The surface covered by this antibody Fv was a mostly helical patch, with some adjoining loops, on a rhodanese domain-containing protein from Gammaproteobacteria. It offered a mixture of aromatic, aliphatic, polar and charged side chains. All structures and changes in binding described here were predicted by computation, and none was measured in an experiment.

Target sequence: MLIIDVRTPEEFSAGHLKGAILIEYQNILEEIENYIDSKDAPIGLYCAAGIRSEFATQALLHHGYHQAVNLGSFTDLWQQYPQLRDESQ

Starting design: VH: EVQLVQSGAEVKKPGESLKISCKGSGYTFTDYYIGWVRQMPGKGLEWMGLIDPDQSMTEYSPSFQGQVTISADKSITTAYLQWSSLKASDTAMYYCARKLNKDSVVFDSWGQGTLVTVSS VL: DIVMTQTPLSSPVTLGQPASISCRSSQSVQDSEDTSLLSWLQQRPGQPPRLLIYEASNRYSGVPDRFSGSGAGTDFTLKISRVEAEDVGVYYCMQGKKSPYTFGGGTKVEIK

The predicted pose of the binder on its target:
């Protein structure tokens, strides 16, 4: 699953999930094609509270990315999944 | 003094289109999300969707996905809710509401409502 | 979807007496910082909804202190310590944890 952080660059630099790529939510449709070859790719999106990532997820779903899913909040994912913690920050 | 002023009541027939409006004032319009809520006659509240008017990005409740279009024109600080083909079951009061902040879904300011009546 | 269940459906109360409204969610509305993303709204007859309480227990600006919210996770209560005539209306809980955002079915507070 490709993990996309849809927060600001400042939020991303302050800490993000391991292996996540940064695409601000308003740019999701413009930039997603730089990272995937197929609209069938599994995509998980997160942000601070899950609100921006819901906007981005629905944009992707509407444009044929049928495996896009909103993972919700960064802090929830960080707490629930120790394997996603990026401690190099 | 945050205000959300909605367009007036509508009486329509099934199959007609409709676009109702919600004009925000007393705050920086593009800094806040706007939600739409339906209240069917004698019933409770139903969240329909949310718009970021700065980026023109929308989120819909699954119950309303494909049934309505939410949009905004930030140059006139106005959000819209529209139907391409009204049904009698669309008869309801429709409210717009502004979110309190970006990180929680809490609506602190509400429009006065727009009554839409769809009948033969 | 998170289902929000309110009880009672109707709460007739003598003026000046307390009222208590329950809201229960089908899953936790609490975030990782232990904040419950639960709002209480008041809708007076013929009026739009009005925010009373956010994050389960925080009174919104201008809301009288006779209104209080409590609870966490899945079980929430709105209390009106001394019901006044202006408190007649329908009260809704709403969760803001997970899209789609959902309301309880409402509780009608009425005098007598």
């Amino acid at each position: 699953m490709l993990i996309i952080d849809v927060r600001t660059p400042e939020e991303f630099s302050a800490g993000h999930l391991k292996g996540a790529i940064l695409i601000e939510y308003q740019n999701i449709l413009e930039e997603i094609e730089n990272y995937i070859d197929s609209k069938d790719a599994p995509i998980g999106l997160y942000c601070a509270a899950g609100i921006r990532s819901e906007f981005a997820t629905q944009a992707l779903l509407h444009h044929g990315y049928h495996q896009a899913v909103n993972l919700g909040s960064f802090t929830d994912l960080w707490q629930q999944y120790p394997q996603l913690r990026d401690e190099s920050q | 003094e945050v205000q959300l002023v909605q367009s007036g009541a509508e009486v329509k027939k099934p199959g007609e289109s409709l676009k109702i409006s919600c004009k925000g004032s007393g705050y920086t319009f593009t800094d806040y999300y706007i939600g739409w809520v339906r209240q069917m006659p004698g019933k409770g509240l139903e969240w329909m969707g949310l718009i970021d008017p700065d980026q023109s990005m929308t989120e819909y409740s699954p119950s309303f996905q494909g049934q309505v279009t939410i949009s905004a024109d930030k140059s006139i600080t106005t959000a819209y809710l529209q139907w391409s083909s009204l049904k009698a079951s669309d008869t309801a009061m429709y409210y717009c509401a502004r979110k309190l902040n970006k990180d929680s879904v809490v609506f602190d300011s509400w429009g006065q409502g727009t009554l839409v009546t769809v009948s033969s | 979807d998170i289902v929000m269940t309110q009880t009672p459906l109707s709460s007739p109360v003598t003026l000046g007496q307390p009222a208590s409204i329950s809201c229960r969610s089908s899953q936790s509305v609490q975030d990782s910082e232990d904040t419950s993303l639960l709002s209480w709204l008041q809708q007076r007859p013929g009026q739009p909804p009005r925010l009373l309480i956010y994050e389960a227990s925080n009174r919104y600006s201008g809301v009288p202190d006779r209104f209080s919210g409590s609870g966490a996770g899945t079980d929430f209560t709105l209390k009106i310590s001394r019901v006044e005539a202006e408190d007649v209306g329908v009260y809704y809980c709403m969760q803001g944890k997970k899209s789609p955002y959902t309301f309880g079915g409402g509780t009608k507070v009425e005098i007598k």

Residues are numbered sequentially along each chain, not by an antibody convention. In the starting model, the heavy-chain CDR-H2 loop spanned target Tyr25 and Gln26, in a loop, and target Glu54, Phe55 and Gln58, in a helix. Heavy-chain Tyr33 met target Ile51 and Phe55, while the light chain reached target Glu54, Thr75 and Asp76. Each mutant was made from the current lead and compared with it, beginning with this design.

## Heavy-chain p.Lys102Arg

The p.Lys102Arg mutant in CDR-H3 ranked worse than the starting design and was dropped. Lysine and arginine both only grazed target Ile51, and both carry a positive charge, so the contacts did not explain the loss.

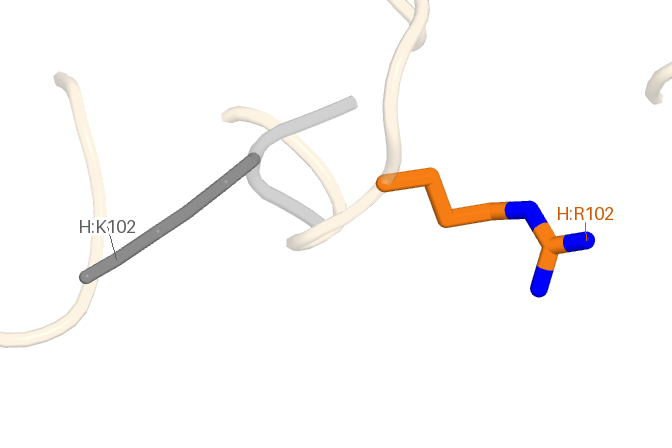
Heavy-chain p.Lys102Arg is shown with the old binder laid onto the new pose, the old side chain gray and the new one orange; target residues, blue in close-ups, are too distant to appear here. Throughout, dashed lines are the polar contacts of just the one model drawn; the text follows the consensus of the predictions, so the two can differ.

## Heavy-chain p.Asp52Ile

With p.Asp52Ile in CDR-H2, the design ranked far worse. The aspartate had hydrogen-bonded to target Tyr25 and rested against target Phe55, whereas the mutant could not be placed reliably on the target. Isoleucine has no side-chain group for that bond, and its branched bulk may also have fitted poorly. Aspartate stayed.

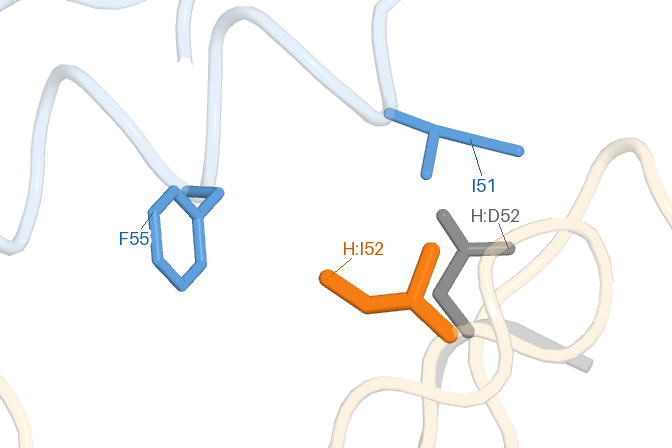
Heavy-chain p.Asp52Ile is shown with target Ile51 and Phe55, the old binder overlaid on the new pose.

## Heavy-chain p.Met57Tyr

The CDR-H2 mutation p.Met57Tyr also ranked far worse and was discarded. Methionine had lain against target Tyr25, Gln26 and Phe55, linking the loop to the helix. Tyrosine gave no trustworthy model of the complex, perhaps because a rigid ring could not follow a contour that suited a flexible chain.

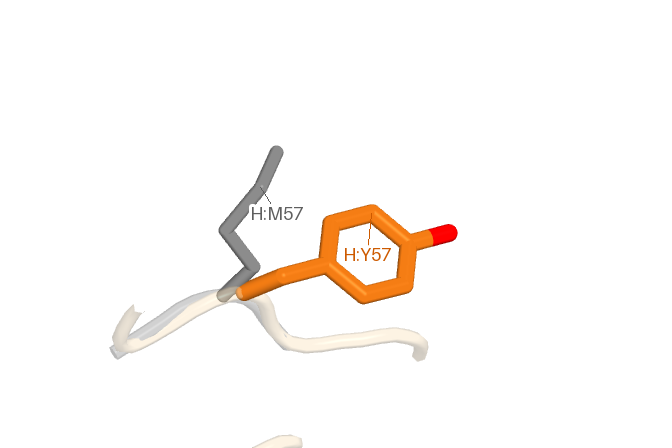
Heavy-chain p.Met57Tyr is shown with the old binder overlaid on the new pose and no target residue near enough to draw.

## Heavy-chain p.Tyr33Val

In CDR-H1, p.Tyr33Val ranked far worse than the current lead, which remained the starting design. The tyrosine had covered target Ile51 and Phe55, and with valine the binding arrangement became uncertain. Although hydrophobic, valine was probably too short to replace the ring's broad surface.

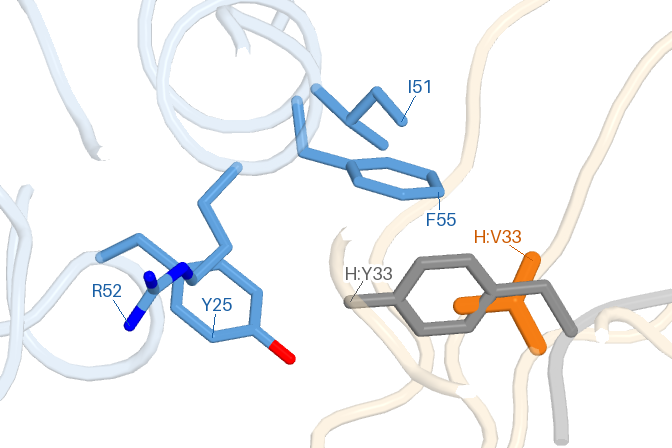
Heavy-chain p.Tyr33Val is shown with target Tyr25, Ile51, Arg52 and Phe55.

## Heavy-chain p.Thr58Ile

The mutant carrying p.Thr58Ile ranked worse and was not kept. With either side chain, this CDR-H2 position made only glancing contact with target Phe55 and Gln58. However, heavy-chain Asp52 lost its packing against target Phe55, suggesting an indirect effect on how the loop sat.

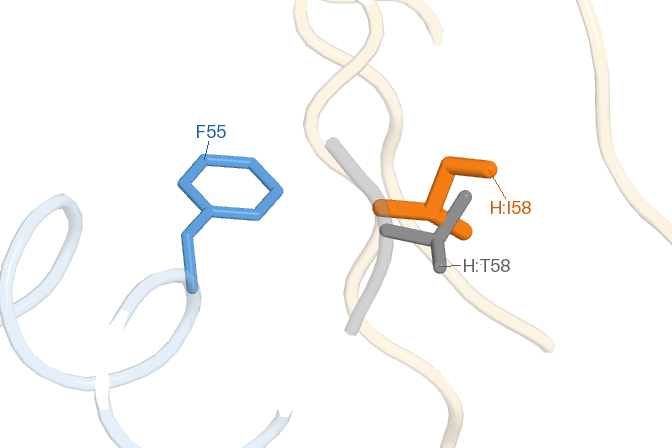
Heavy-chain p.Thr58Ile is shown beside target Phe55.

## Heavy-chain p.Glu59Val

With p.Glu59Val in CDR-H2, the design ranked better and became the current lead. Glutamate had packed against target Glu54, Phe55 and Gln58, bringing its negative charge close to that of target Glu54. Valine kept the same neighbours without the charge. The likely benefit was relief of electrostatic repulsion while the packing was preserved.

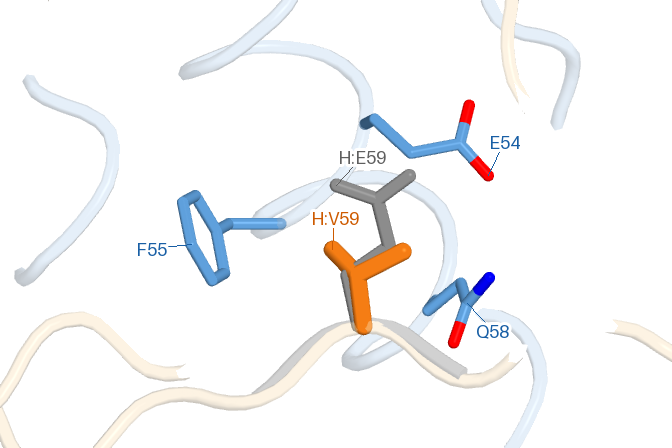
Heavy-chain p.Glu59Val is shown with target Glu54, Phe55 and Gln58.

## Heavy-chain p.Gln55Val

Adding p.Gln55Val in CDR-H2 left the ranking essentially unchanged, and the mutation was not adopted. Valine leaned on target Tyr25 and Gln26 as glutamine had, which suggested that the glutamine's amide offered no particular advantage there.

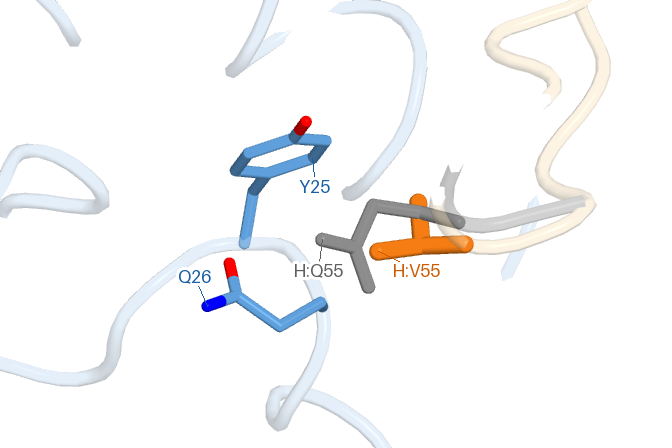
Heavy-chain p.Gln55Val is shown beside target Tyr25 and Gln26.

## Light-chain p.Lys97Arg

The CDR-L3 mutant p.Lys97Arg ranked about level with the current lead, so lysine remained. Both side chains formed a salt bridge with target Asp76, and either form of positive charge apparently served equally well.

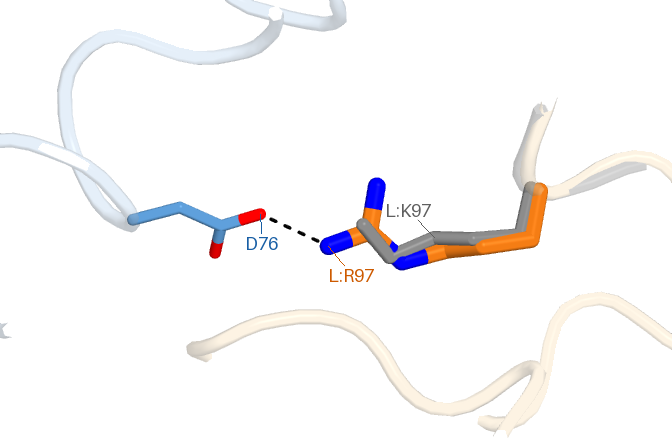
Light-chain p.Lys97Arg is shown with target Asp76.

## Heavy-chain p.Ile51Val

In CDR-H2, p.Ile51Val made little difference to the ranking and was set aside. Both residues merely brushed target Phe55. Shortening a hydrophobic side chain by one carbon probably changed little of what the target encountered.

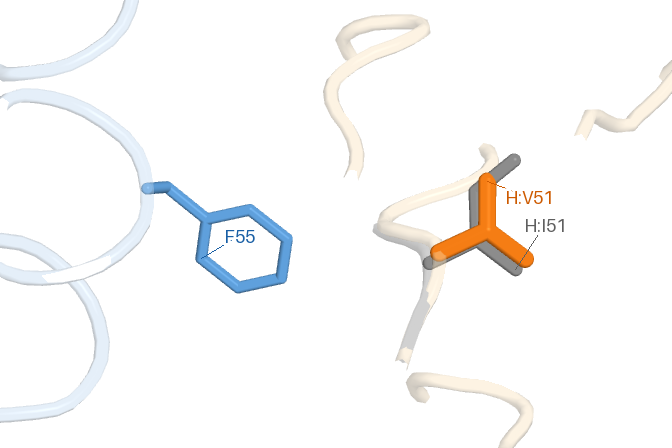
Heavy-chain p.Ile51Val is shown near target Phe55.

## Heavy-chain p.Gln55Tyr

The p.Gln55Tyr mutant ranked better, giving a new current lead that also retained heavy-chain Val59. Like glutamine, tyrosine packed against target Tyr25 and Gln26. Because valine had brought no gain here, the broad aromatic ring was a more plausible cause than hydrophobicity alone. The improvement came even though light-chain Ser32 lost a hydrogen bond to target Thr75 and a backbone hydrogen bond to target Asp76.

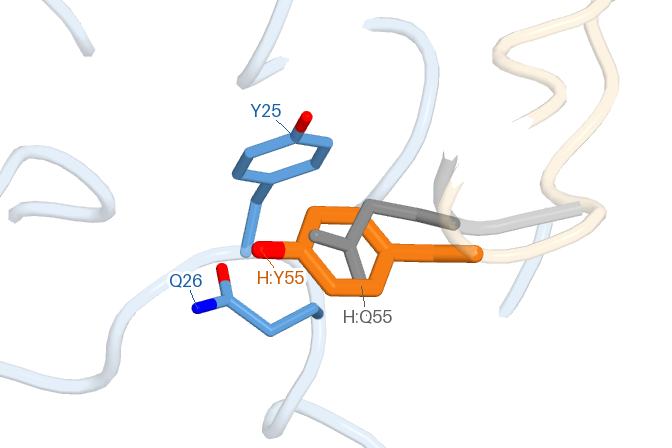
Heavy-chain p.Gln55Tyr is shown beside target Tyr25 and Gln26.

## Heavy-chain p.Leu50Trp

Introducing p.Leu50Trp in CDR-H2 gave a design that ranked worse, so leucine was retained. Both residues lay against target Phe55, but contacts shifted elsewhere. Heavy-chain Asp103 gained a salt bridge with target Arg52, heavy-chain Val105 met target Ile51, and light-chain Ser32 recovered its backbone hydrogen bond to target Asp76. Meanwhile, light-chain Ser99 lost its packing against target Glu54.

The large indole may have nudged the partners into a poorer overall fit. Additional contacts did not guarantee better predicted binding.

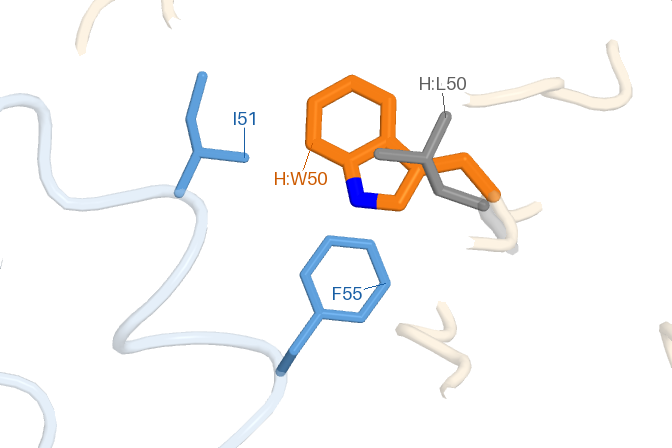
Heavy-chain p.Leu50Trp is shown with target Ile51 and Phe55.

## Heavy-chain p.Lys99Val

The CDR-H3 mutation p.Lys99Val ranked better and joined heavy-chain Tyr55 and Val59 in the current lead. Lysine had only skimmed target Ile51, and valine made no consistent contact with the target, so direct interactions did not account for the gain. Removing a charge near a hydrophobic patch, or altering the loop's shape, might have helped.

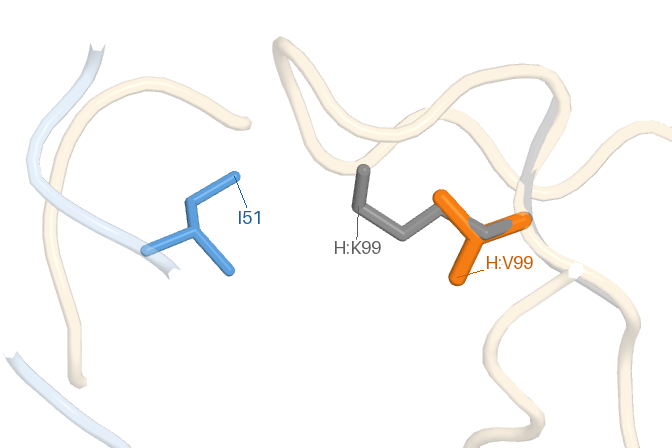
Heavy-chain p.Lys99Val is shown near target Ile51.

## Heavy-chain p.Leu100Met

After p.Leu100Met in CDR-H3, the ranking stayed about the same, and the current lead stood. Neither residue engaged the target steadily, and exchanging similarly sized hydrophobic side chains appeared to be tolerated.

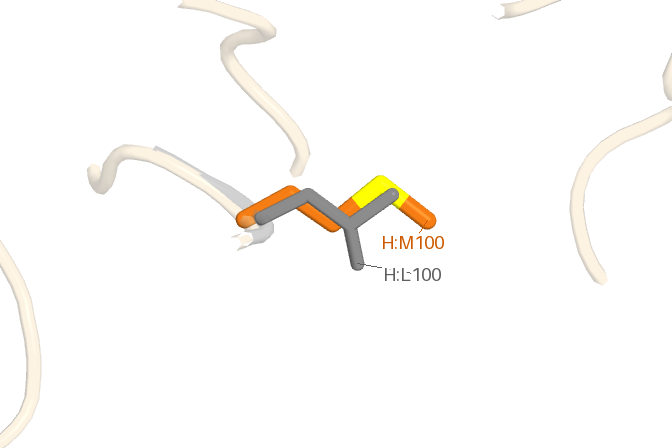
Heavy-chain p.Leu100Met is shown with no target residue close enough to draw.

## Heavy-chain p.Asp52Gly

The p.Asp52Gly mutant ranked worse and was rejected. In the current lead, aspartate hydrogen-bonded to target Tyr25 and packed against both that residue and target Phe55. Glycine kept only a faint contact with target Phe55. Losing the side chain's interactions was the likely cost, possibly compounded by greater loop flexibility.

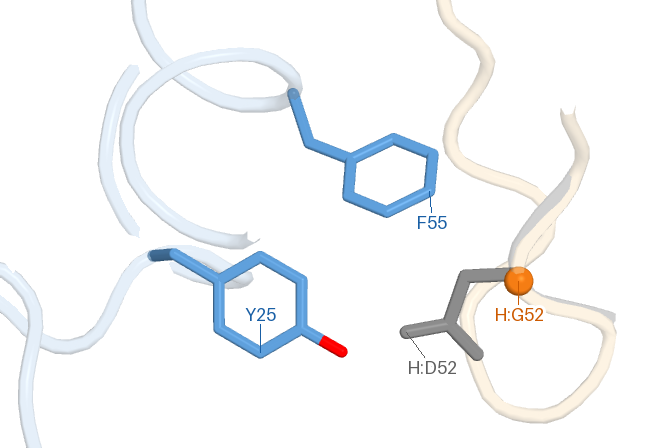
Heavy-chain p.Asp52Gly is shown with target Tyr25 and Phe55.

## Heavy-chain p.Asp54Glu

With p.Asp54Glu, the design ranked on a par with the current lead and did not replace it. Although this position lay in CDR-H2, neither acid made lasting contact with the target. The longer side chain kept the charge and apparently reached nothing new.

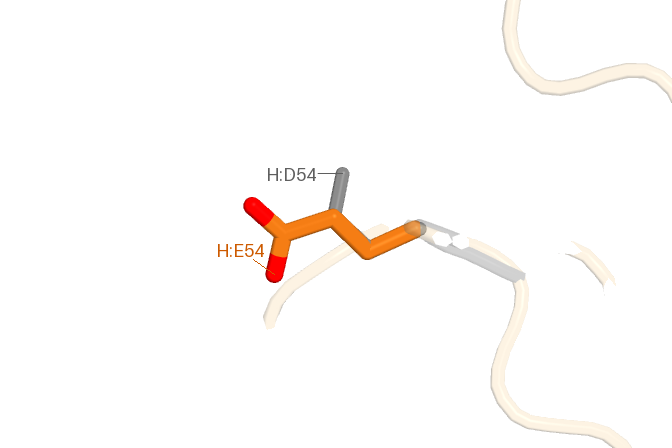
Heavy-chain p.Asp54Glu is shown with no target residue within drawing range.

## Heavy-chain p.Asp52Trp

The mutation p.Asp52Trp ranked far worse and was not carried forward. Tryptophan pressed against target Tyr25, Gln26 and Phe55 but lacked the aspartate's hydrogen bond. Heavy-chain Tyr33 gained a hydrogen bond to target Tyr25, and heavy-chain Asp103 a salt bridge with target Arg52, while heavy-chain Tyr55 lost its packing against target Tyr25.

Isoleucine and tryptophan had each cost their respective leads more than glycine did. This suggested a confined polar site where hydrophobic bulk was more damaging than an empty space.

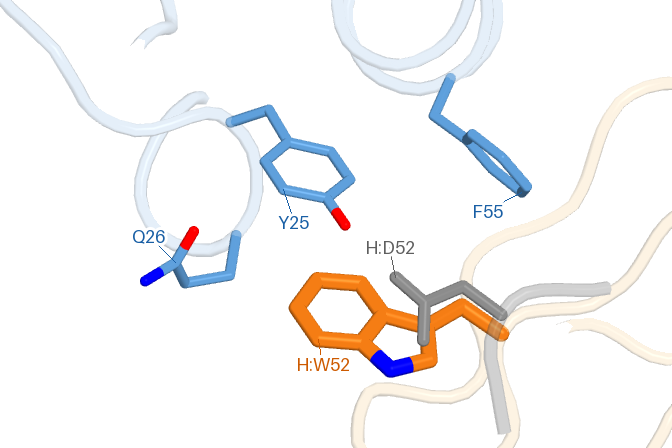
Heavy-chain p.Asp52Trp is shown with target Tyr25, Gln26 and Phe55.

## Heavy-chain p.Tyr33Met

The p.Tyr33Met mutant ranked far worse, leaving the current lead in place. Methionine still contacted target Ile51 and Phe55, so the contact partners alone did not explain the drop. Taken with the valine result, it suggested that this site needed the size and flat shape of the tyrosine ring.

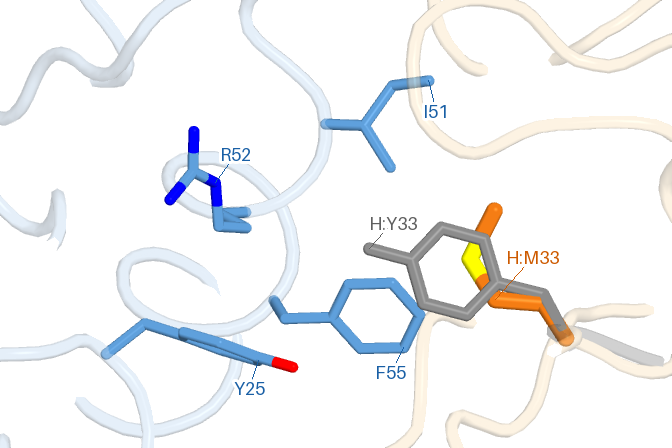
Heavy-chain p.Tyr33Met is shown with target Tyr25, Ile51, Arg52 and Phe55.

## The resulting design and the target's preferences

The best design overall carried heavy-chain p.Gln55Tyr/p.Glu59Val/p.Lys99Val. It ranked far better than the starting design, and its interface was predicted with confidence.

Final design: VH: EVQLVQSGAEVKKPGESLKISCKGSGYTFTDYYIGWVRQMPGKGLEWMGLIDPDYSMTVYSPSFQGQVTISADKSITTAYLQWSSLKASDTAMYYCARVLNKDSVVFDSWGQGTLVTVSS VL: DIVMTQTPLSSPVTLGQPASISCRSSQSVQDSEDTSLLSWLQQRPGQPPRLLIYEASNRYSGVPDRFSGSGAGTDFTLKISRVEAEDVGVYYCMQGKKSPYTFGGGTKVEIK

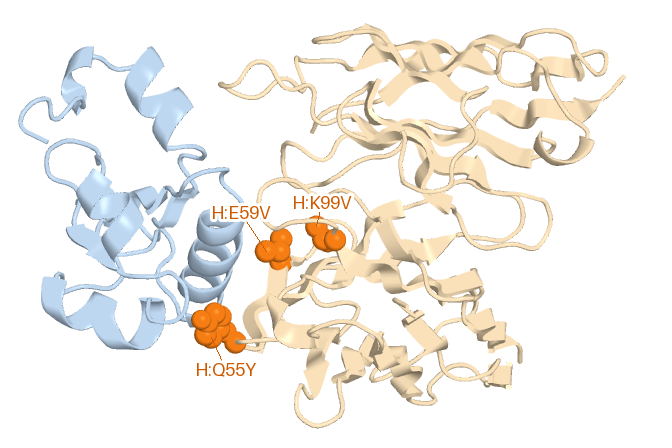
The whole final complex is shown with the target pale blue, the binder pale orange and the side chains changed by heavy-chain p.Gln55Tyr/p.Glu59Val/p.Lys99Val as orange spheres.

The predictions favored an interface carried mainly by the heavy chain and centred on target Phe55 and Tyr25. Among the residues tried, they preferred aromatic heavy-chain Tyr33 over target Ile51 and Phe55, moderately sized heavy-chain Leu50 against target Phe55, and compact heavy-chain Asp52 hydrogen-bonded to target Tyr25. Flexible heavy-chain Met57 and aromatic heavy-chain Tyr55 suited the target loop at Tyr25 and Gln26.

Uncharged valine was favored at heavy-chain position 59, beside target Glu54, and for less clear reasons at heavy-chain position 99. Framework heavy-chain Tyr60 added a backbone hydrogen bond to target Gln58, while light-chain Ser32 and Ser99 rested against target Thr75 and Glu54, respectively, although these supporting positions were never varied.

The predictions argued against a negative charge beside target Glu54, aliphatic replacements for heavy-chain Tyr33, glycine at heavy-chain position 52, and added bulk at heavy-chain positions 50, 52 and 57. Even heavy-chain Thr58 and Lys102, with their marginal contacts, were preferred to the replacements tried. Overall, they favored preserving the close fit around target Phe55 while adjusting charge and aromatic surface at its edges.